Engineer: The target is the chromosome partitioning protein ParA from Gammaproteobacteria. Its site mixes acids, arginines and small hydrophobic patches across helices and loops, so an antibody Fv has to satisfy opposite charges while covering nonpolar surface.

Target sequence: MSIQNIRLLLNQLQDEIRTTDLDPETRRMIEDLEAEVQSVHDIDSDDADRDMDGADTTQIAEQATLLETRFAAEHPTAERVMREIINTLARIGI

Starting Fv: VH: EVQLVQSGAEVKKPGASVKVSCKASGYYFLVTVMYWVRQAPGQGLEWIGEIFTRYRDTNFNEKFKSRATLTVDTSTSTAYLELSSLRSEDTAVYYCARNAGLDYWGQGTLVTVSS VL: DIQMTQSPSSLSASVGDRVTITCKASQNINNYLAWFQQKPGKAPKGLIRSANRLRSGVPSRFSGSGSGTDFTLTISSLQPEDFATYYCQQYYDNRTTFGQGTKVEIK

Folding the sequences together gives this model.
Amino acid sequence: MSIQNIRLLLNQLQDEIRTTDLDPETRRMIEDLEAEVQSVHDIDSDDADRDMDGADTTQIAEQATLLETRFAAEHPTAERVMREIINTLARIGI
Amino acid sequence: EVQLVQSGAEVKKPGASVKVSCKASGYYFLVTVMYWVRQAPGQGLEWIGEIFTRYRDTNFNEKFKSRATLTVDTSTSTAYLELSSLRSEDTAVYYCARNAGLDYWGQGTLVTVSS
Amino acid sequence: DIQMTQSPSSLSASVGDRVTITCKASQNINNYLAWFQQKPGKAPKGLIRSANRLRSGVPSRFSGSGSGTDFTLTISSLQPEDFATYYCQQYYDNRTTFGQGTKVEIK
């Protein structure tokens, strides 16, 4: 239940889509989500320097739901990974 | 600002049901886990269950699984706890709280179960 | 389920005292531990997340330490507004549990 778990899931997503012919917009959405997740210093629970208990992180959550919806239509295996990302975001208060 | 506002106090007879609401504002309700916790008078905190607002998946404390129902209404950003077959030992303050670390809490709803 | 055991159940202290409350998990929970303060008639208030991360707006006299199974909440210099009941919570798994609480009373 941490940002590190989201990073691991994003790596799994990349493996699931490695051989998939994704449209350019979908690839950019994935890159944007990865960049936003990487910008959070909360790599593990001991070194968290970003205060997430009062922060409105709506943009990360909205990006993830858009990707999940996009994958549900075209890439069901990637959609399952996105669902785990969304559930993790929900638990950590994104 | 994040707010969780709960419905008002309830008085119930044994055997009845109660439905407590928790209206959320100030954050993206569709990607959250809503927790339900209760506290009997003079007692500690007891987890009832959780609901994911997007997928409606639930997890329950086994003590409540047969009697508790968790739902959400995404159009009003409201979560609900329904507890059936009430007993006097269900008298407690019922809280909603969001996310795994319970970063925001509702004000609590007193449910009194008495003959 | 993961059991959380707090010690002590209650304590008496004076303003200015250093107060230490411990919480022990029945299994490794890494650092997925939160501390809460609750005053009578009020909802609990979060103090610490991730075992040692102070939540926004919480005074710096509060601190948390530990990982794995043994955790500590410390109040370095007790203030009048700190007389309350304190709870730990594990959120390591999807079946969150609480310690039984520690009541901090005025001596």

Analyst: All structures and binding effects here are computed predictions, not experimental findings. H: and L: mark the binder's heavy and light chains, target residues have no prefix, and numbering is sequential along each chain.

At the start, CDR-H1 and CDR-H2 lie against the target's helices. H:E50 forms a salt bridge with R91, H:R54 with E68, and H:D57 with R83.

Engineer: Do H:N99→T and L:Y32→E together help or harm binding?

Analyst: They help, by prediction, and this design becomes the parent sequence. In CDR-H3, threonine rests against G93 as asparagine did. In CDR-L1, the tyrosine lay against M1, which glutamate only grazes, while H:F52 gains contact with A90. An acid may suit the target's positively charged amino terminus, but neither change can be credited alone.

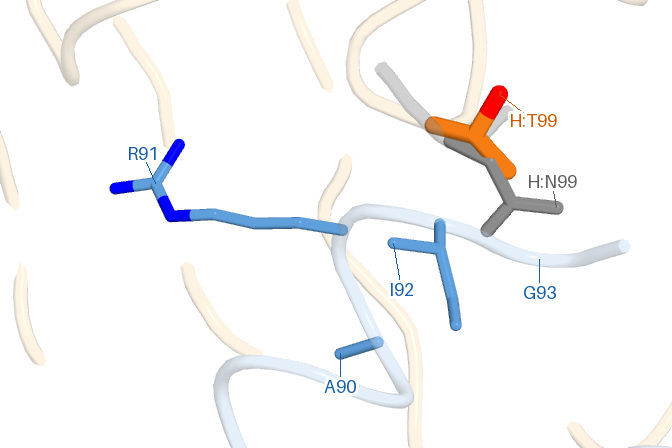
H:N99→T beside A90, R91, I92 and G93, with the old side chain gray, the new one orange and target residues blue. Here and below, any dashes link polar atoms that lie close in one sampled model; a bond that most other predictions lack is treated as absent in the text.

Engineer: What would you expect H:F52→S with H:Y55→S to do to binding strength?

Analyst: Probably weaken it greatly. In the parent, these CDR-H2 rings cover R83, I86, N87, A90 and R91, and H:Y55 also hydrogen-bonds to E68. With serines, the binder has no reliable placement, presumably because they are too small and polar to cover that helix face.

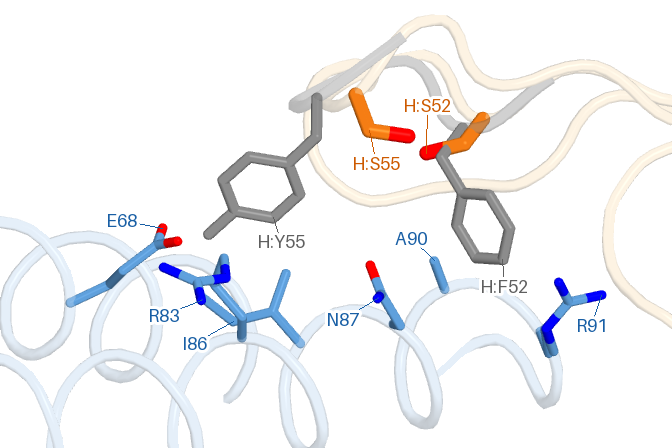
H:F52→S and H:Y55→S with E68, R83, I86, N87, A90 and R91.

Engineer: After H:T32→S, how well does the binder bind?

Analyst: Probably better than before, so the serine is kept. Both residues only brush A90, which leaves the gain unexplained by contacts. Losing a methyl group might let CDR-H1 settle more easily.

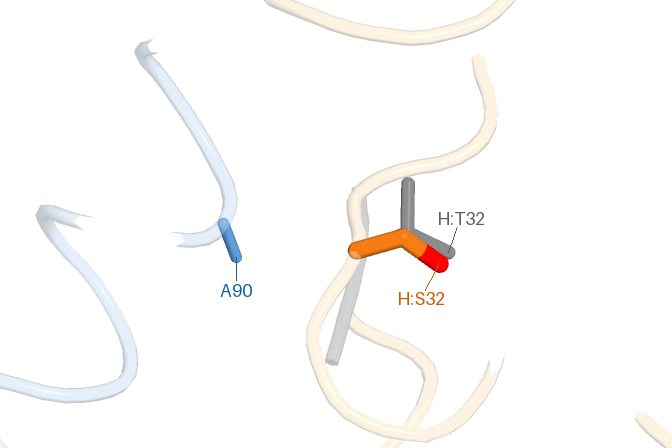
H:T32→S beside A90.

Engineer: True or false: L:S56→G with L:N94→F makes it a weaker binder.

Analyst: False; predicted binding barely shifts, and the parent stays. In CDR-L2, the serine has no lasting contact and glycine just reaches D51. In CDR-L3, phenylalanine gives up asparagine's hydrogen bond to R91 for a glancing touch, suggesting that bond is dispensable.

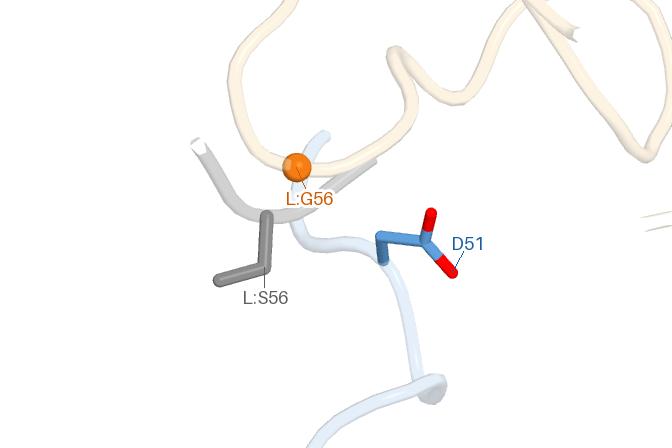
L:S56→G near D51.

Engineer: Is H:T99→Y with L:E32→Y a help or a harm?

Analyst: A predicted harm, so both are dropped. H:Y99 still meets G93, L:Y32 keeps the hydrogen bond that the parent's glutamate makes to the M1 backbone, and H:V33 even gains a backbone bond to A90. The contacts don't explain the loss; added bulk or the missing negative charge could.

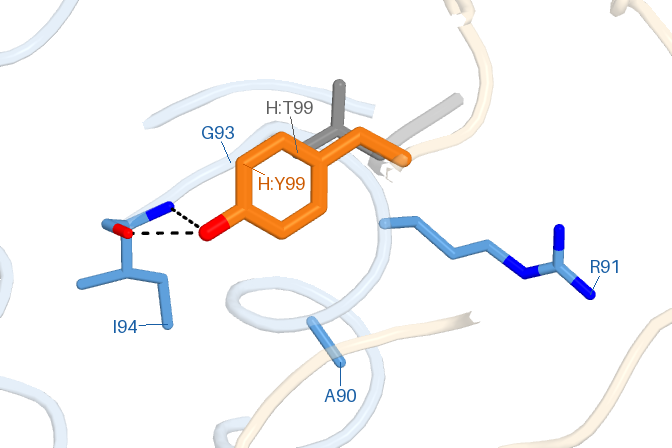
H:T99→Y with A90, R91, G93 and I94.

Engineer: What should H:S32→G do to binding, if anything?

Analyst: Probably nothing, and serine stays. Glycine skims A90 just as serine does, so the hydroxyl seems to contribute little.

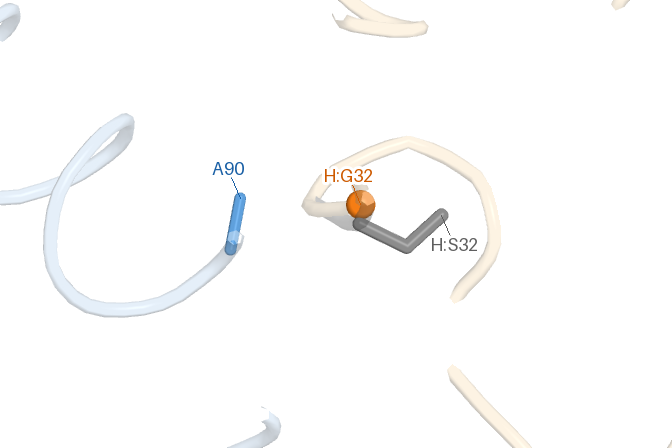
H:S32→G beside A90.

Engineer: How well does it bind with H:S32→R and H:V33→Y?

Analyst: Probably far less well, and the parent stands. H:S32 lies at the edge of A90, and H:V33 sits against A90 and R91. With both enlarged, no dependable complex emerges. Crowding against the helix is a likely cause, as is placing an arginine near R91.

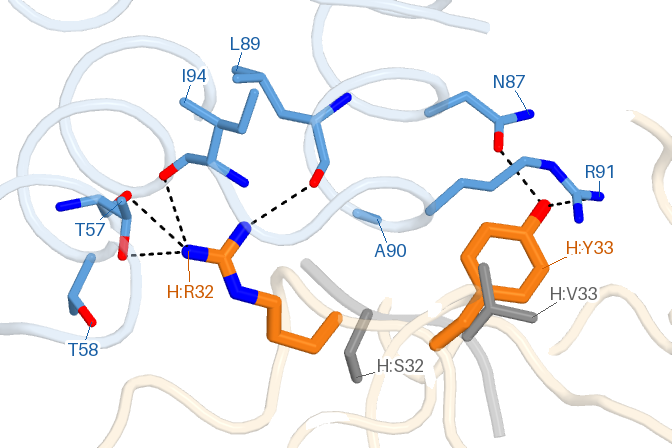
H:S32→R and H:V33→Y with T57, T58, N87, L89, A90, R91 and I94.

Engineer: True or false: H:Y28→S with H:Y35→W weakens binding.

Analyst: True, it is predicted to become much weaker, so neither is kept. H:Y28 lies across T58, A61 and E62, and H:Y35 hydrogen-bonds to R91; neither replacement holds a contact. H:A100 also loses its packing against R91, and L:E32 its bond to M1. The bulkier tryptophan may disturb the fit around R91, though this pair cannot separate the effects.

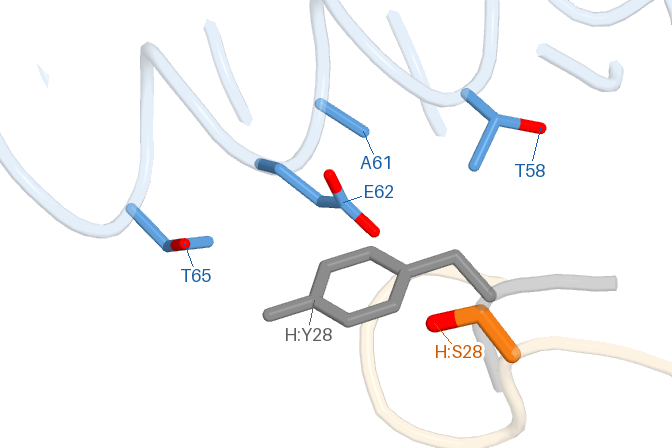
H:Y28→S with T58, A61, E62 and T65.

Engineer: Do H:V33→A, H:F52→L and H:A100→N help or harm?

Analyst: They are predicted to help, and all three enter the parent sequence. The smaller H:A33 and H:L52 let go of A90 but stay against R91, with leucine still covering N87. H:N100 keeps alanine's backbone bond and packing with R91, and adds contact with I92 and a hydrogen bond to the M1 backbone.

Elsewhere, H:D57 bonds to N87, and L:E32 packs against S2 and bonds to its backbone. H:Y35 loses its bond to R91, and H:R54 its contact with T65. Trimming two side chains may let the binder reseat while asparagine links the target's two ends, but their shares are unknown.

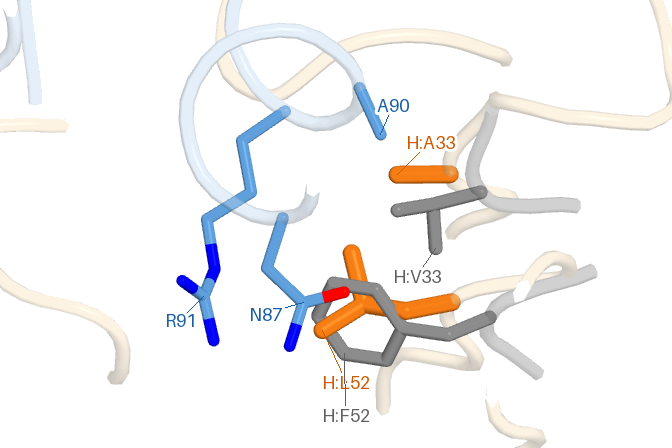
H:V33→A and H:F52→L with N87, A90 and R91.

Engineer: What do you expect from H:Y28→S, H:R54→Y and H:D57→E?

Analyst: Probably no real change in strength, so the parent holds. Serine gives up the tyrosine's patch, retaining only a trace of T58. H:Y54 trades the E68 salt bridge for packing on T65 and still meets I86. The longer H:E57 keeps the N87 bond and adds a salt bridge to R83, while L:N94 loses R91. Gains and losses may cancel.

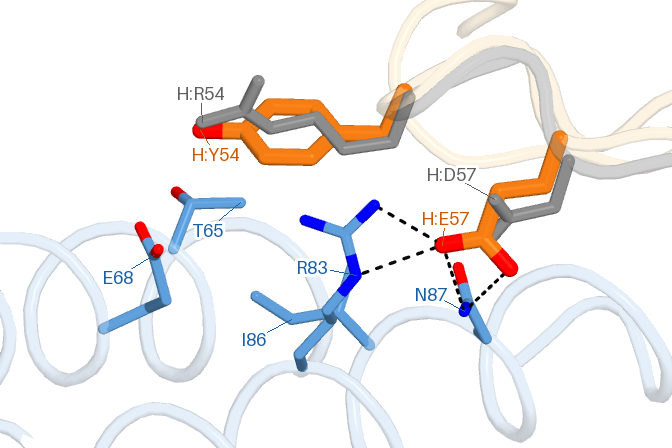
H:R54→Y and H:D57→E with T65, E68, R83, I86 and N87.

Engineer: And how well does it bind after H:Y28→S alone?

Analyst: Probably about as well as before; tyrosine stays. Packing on T58, A61 and E62 shrinks to a light touch on T58, H:Y55 loses N87, and L:N94 loses R91. The ring therefore looks optional. That points toward H:Y35→W in the earlier large loss, although the parent was different then.

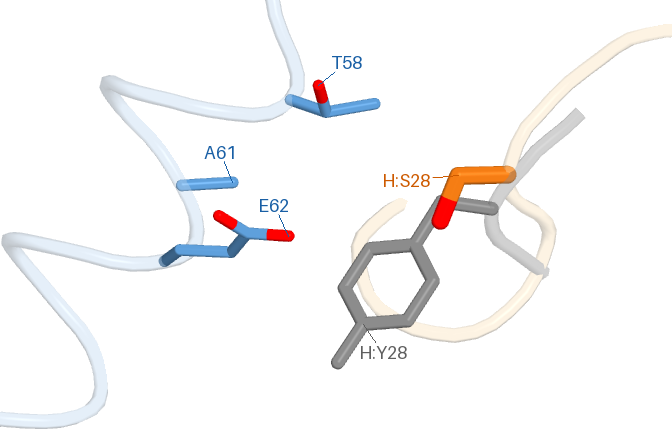
H:Y28→S with T58, A61 and E62.

Engineer: True or false: H:Y55→V with H:D57→H gives a weaker binder.

Analyst: True, far weaker by prediction, and both are discarded. In the parent, the tyrosine spans R83, I86 and N87, and the aspartate bonds to N87. The new design has no trustworthy binding position. Valine probably cannot cover that stretch, and histidine removes an acid near R83. Both designs lacking H:Y55 fare badly, though each carries a second change.

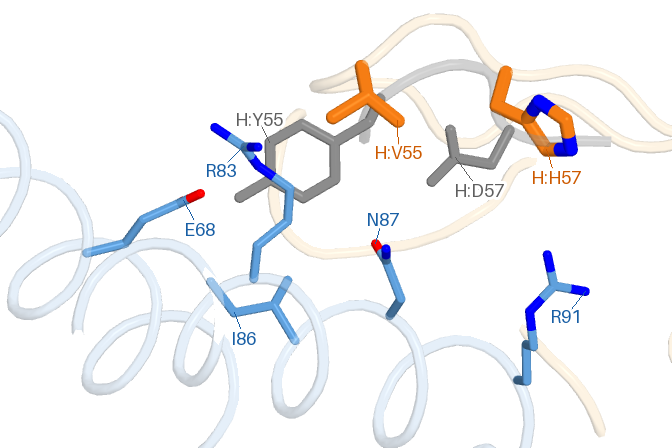
H:Y55→V and H:D57→H with E68, R83, I86, N87 and R91.

Engineer: Help or harm: H:T99→N, H:N100→G and L:Y92→D?

Analyst: Harm, according to the prediction, so the parent is unchanged. H:T99 rests on I92, whereas asparagine only skirts A90 through G93. H:G100 keeps the backbone bond to R91 but loses the M1 bond and the packing on R91 and I92. L:D92 preserves its backbone bond to M1, and L:E32 stops packing on S2. A looser CDR-H3 is the plausible cause.

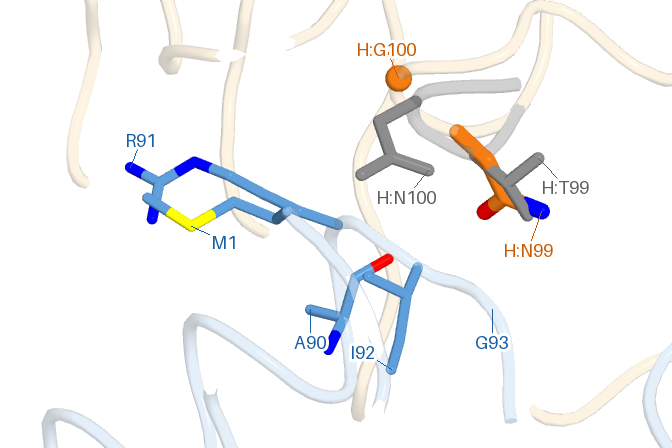
H:T99→N and H:N100→G with M1, A90, R91, I92 and G93.

Engineer: What would L:E32→D do to binding strength?

Analyst: Probably nothing, and glutamate stays. The shorter acid keeps the M1 backbone bond but loses the S2 bond and packing on both residues. The charge or the M1 bond may matter more than reach.

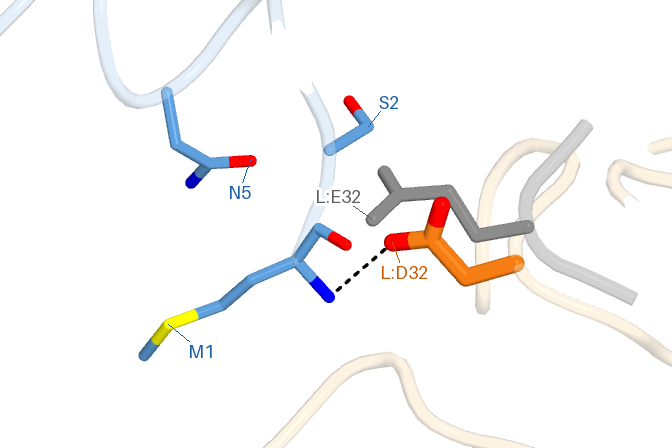
L:E32→D with M1, S2 and N5.

Engineer: After L:N52→D, how well does it bind?

Analyst: Probably about as well, so the change is not adopted. This CDR-L2 asparagine hardly reaches A48, and aspartate makes no consistent contact. The position seems too peripheral for its charge to count.

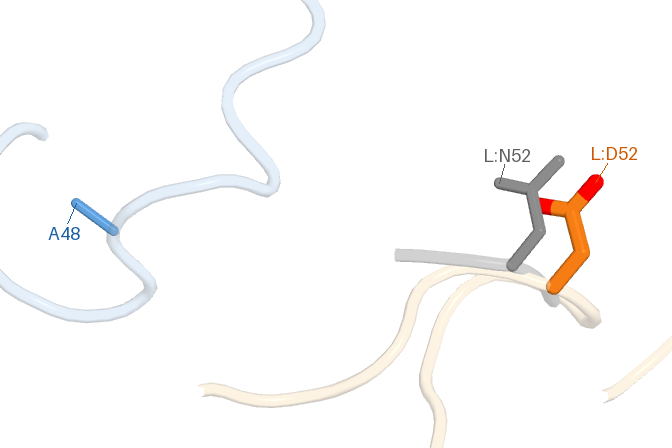
L:N52→D near A48.

Engineer: Which design is best overall?

Analyst: The one carrying H:T32→S, H:V33→A, H:F52→L, H:N99→T, H:A100→N and L:Y32→E. It is predicted to bind far better than the start, with moderate confidence in the modelled interface.

Final sequence: VH: EVQLVQSGAEVKKPGASVKVSCKASGYYFLVSAMYWVRQAPGQGLEWIGEILTRYRDTNFNEKFKSRATLTVDTSTSTAYLELSSLRSEDTAVYYCARTNGLDYWGQGTLVTVSS VL: DIQMTQSPSSLSASVGDRVTITCKASQNINNELAWFQQKPGKAPKGLIRSANRLRSGVPSRFSGSGSGTDFTLTISSLQPEDFATYYCQQYYDNRTTFGQGTKVEIK

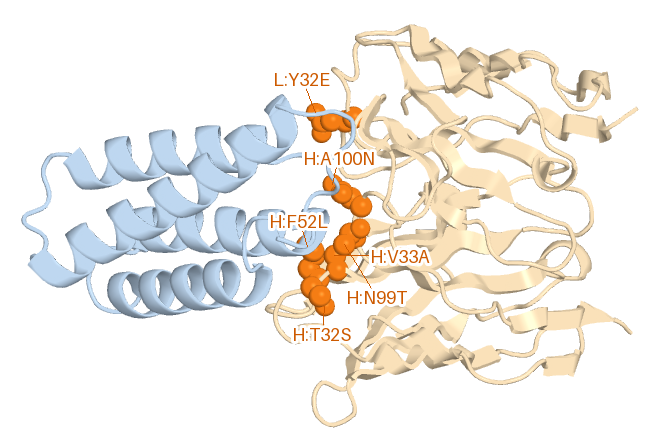
The whole final complex, with the target pale blue, the binder pale orange and side chains that differ from the start as orange spheres.

Engineer: So what does this target want from a binder?

Analyst: The predictions favor a close fit along the helix from R83 to I92. R91 is the hub, with an acid at H:50, a small residue at H:33, leucine at H:52 and a backbone bond from H:100. They favor tyrosine at H:55 across R83, I86 and N87, beside an acid at H:57, and threonine and asparagine at H:99 and H:100 against I92. Serine or glycine suits H:32.

At the amino terminus, they favor an acid at L:32, alongside backbone bonds to M1 from L:Y91 and L:Y92. L:R49 and L:R53 engage the acidic region around D44, though neither is varied here. H:28, L:52, L:56 and L:94 look tolerant.

The combinations to avoid are those that enlarge H:32 and H:33, put tryptophan at H:35 or tyrosine at H:99, shrink H:55, or strip the side chain from H:100. Each of those warnings rests on changes made together, so the individual culprits remain inferences.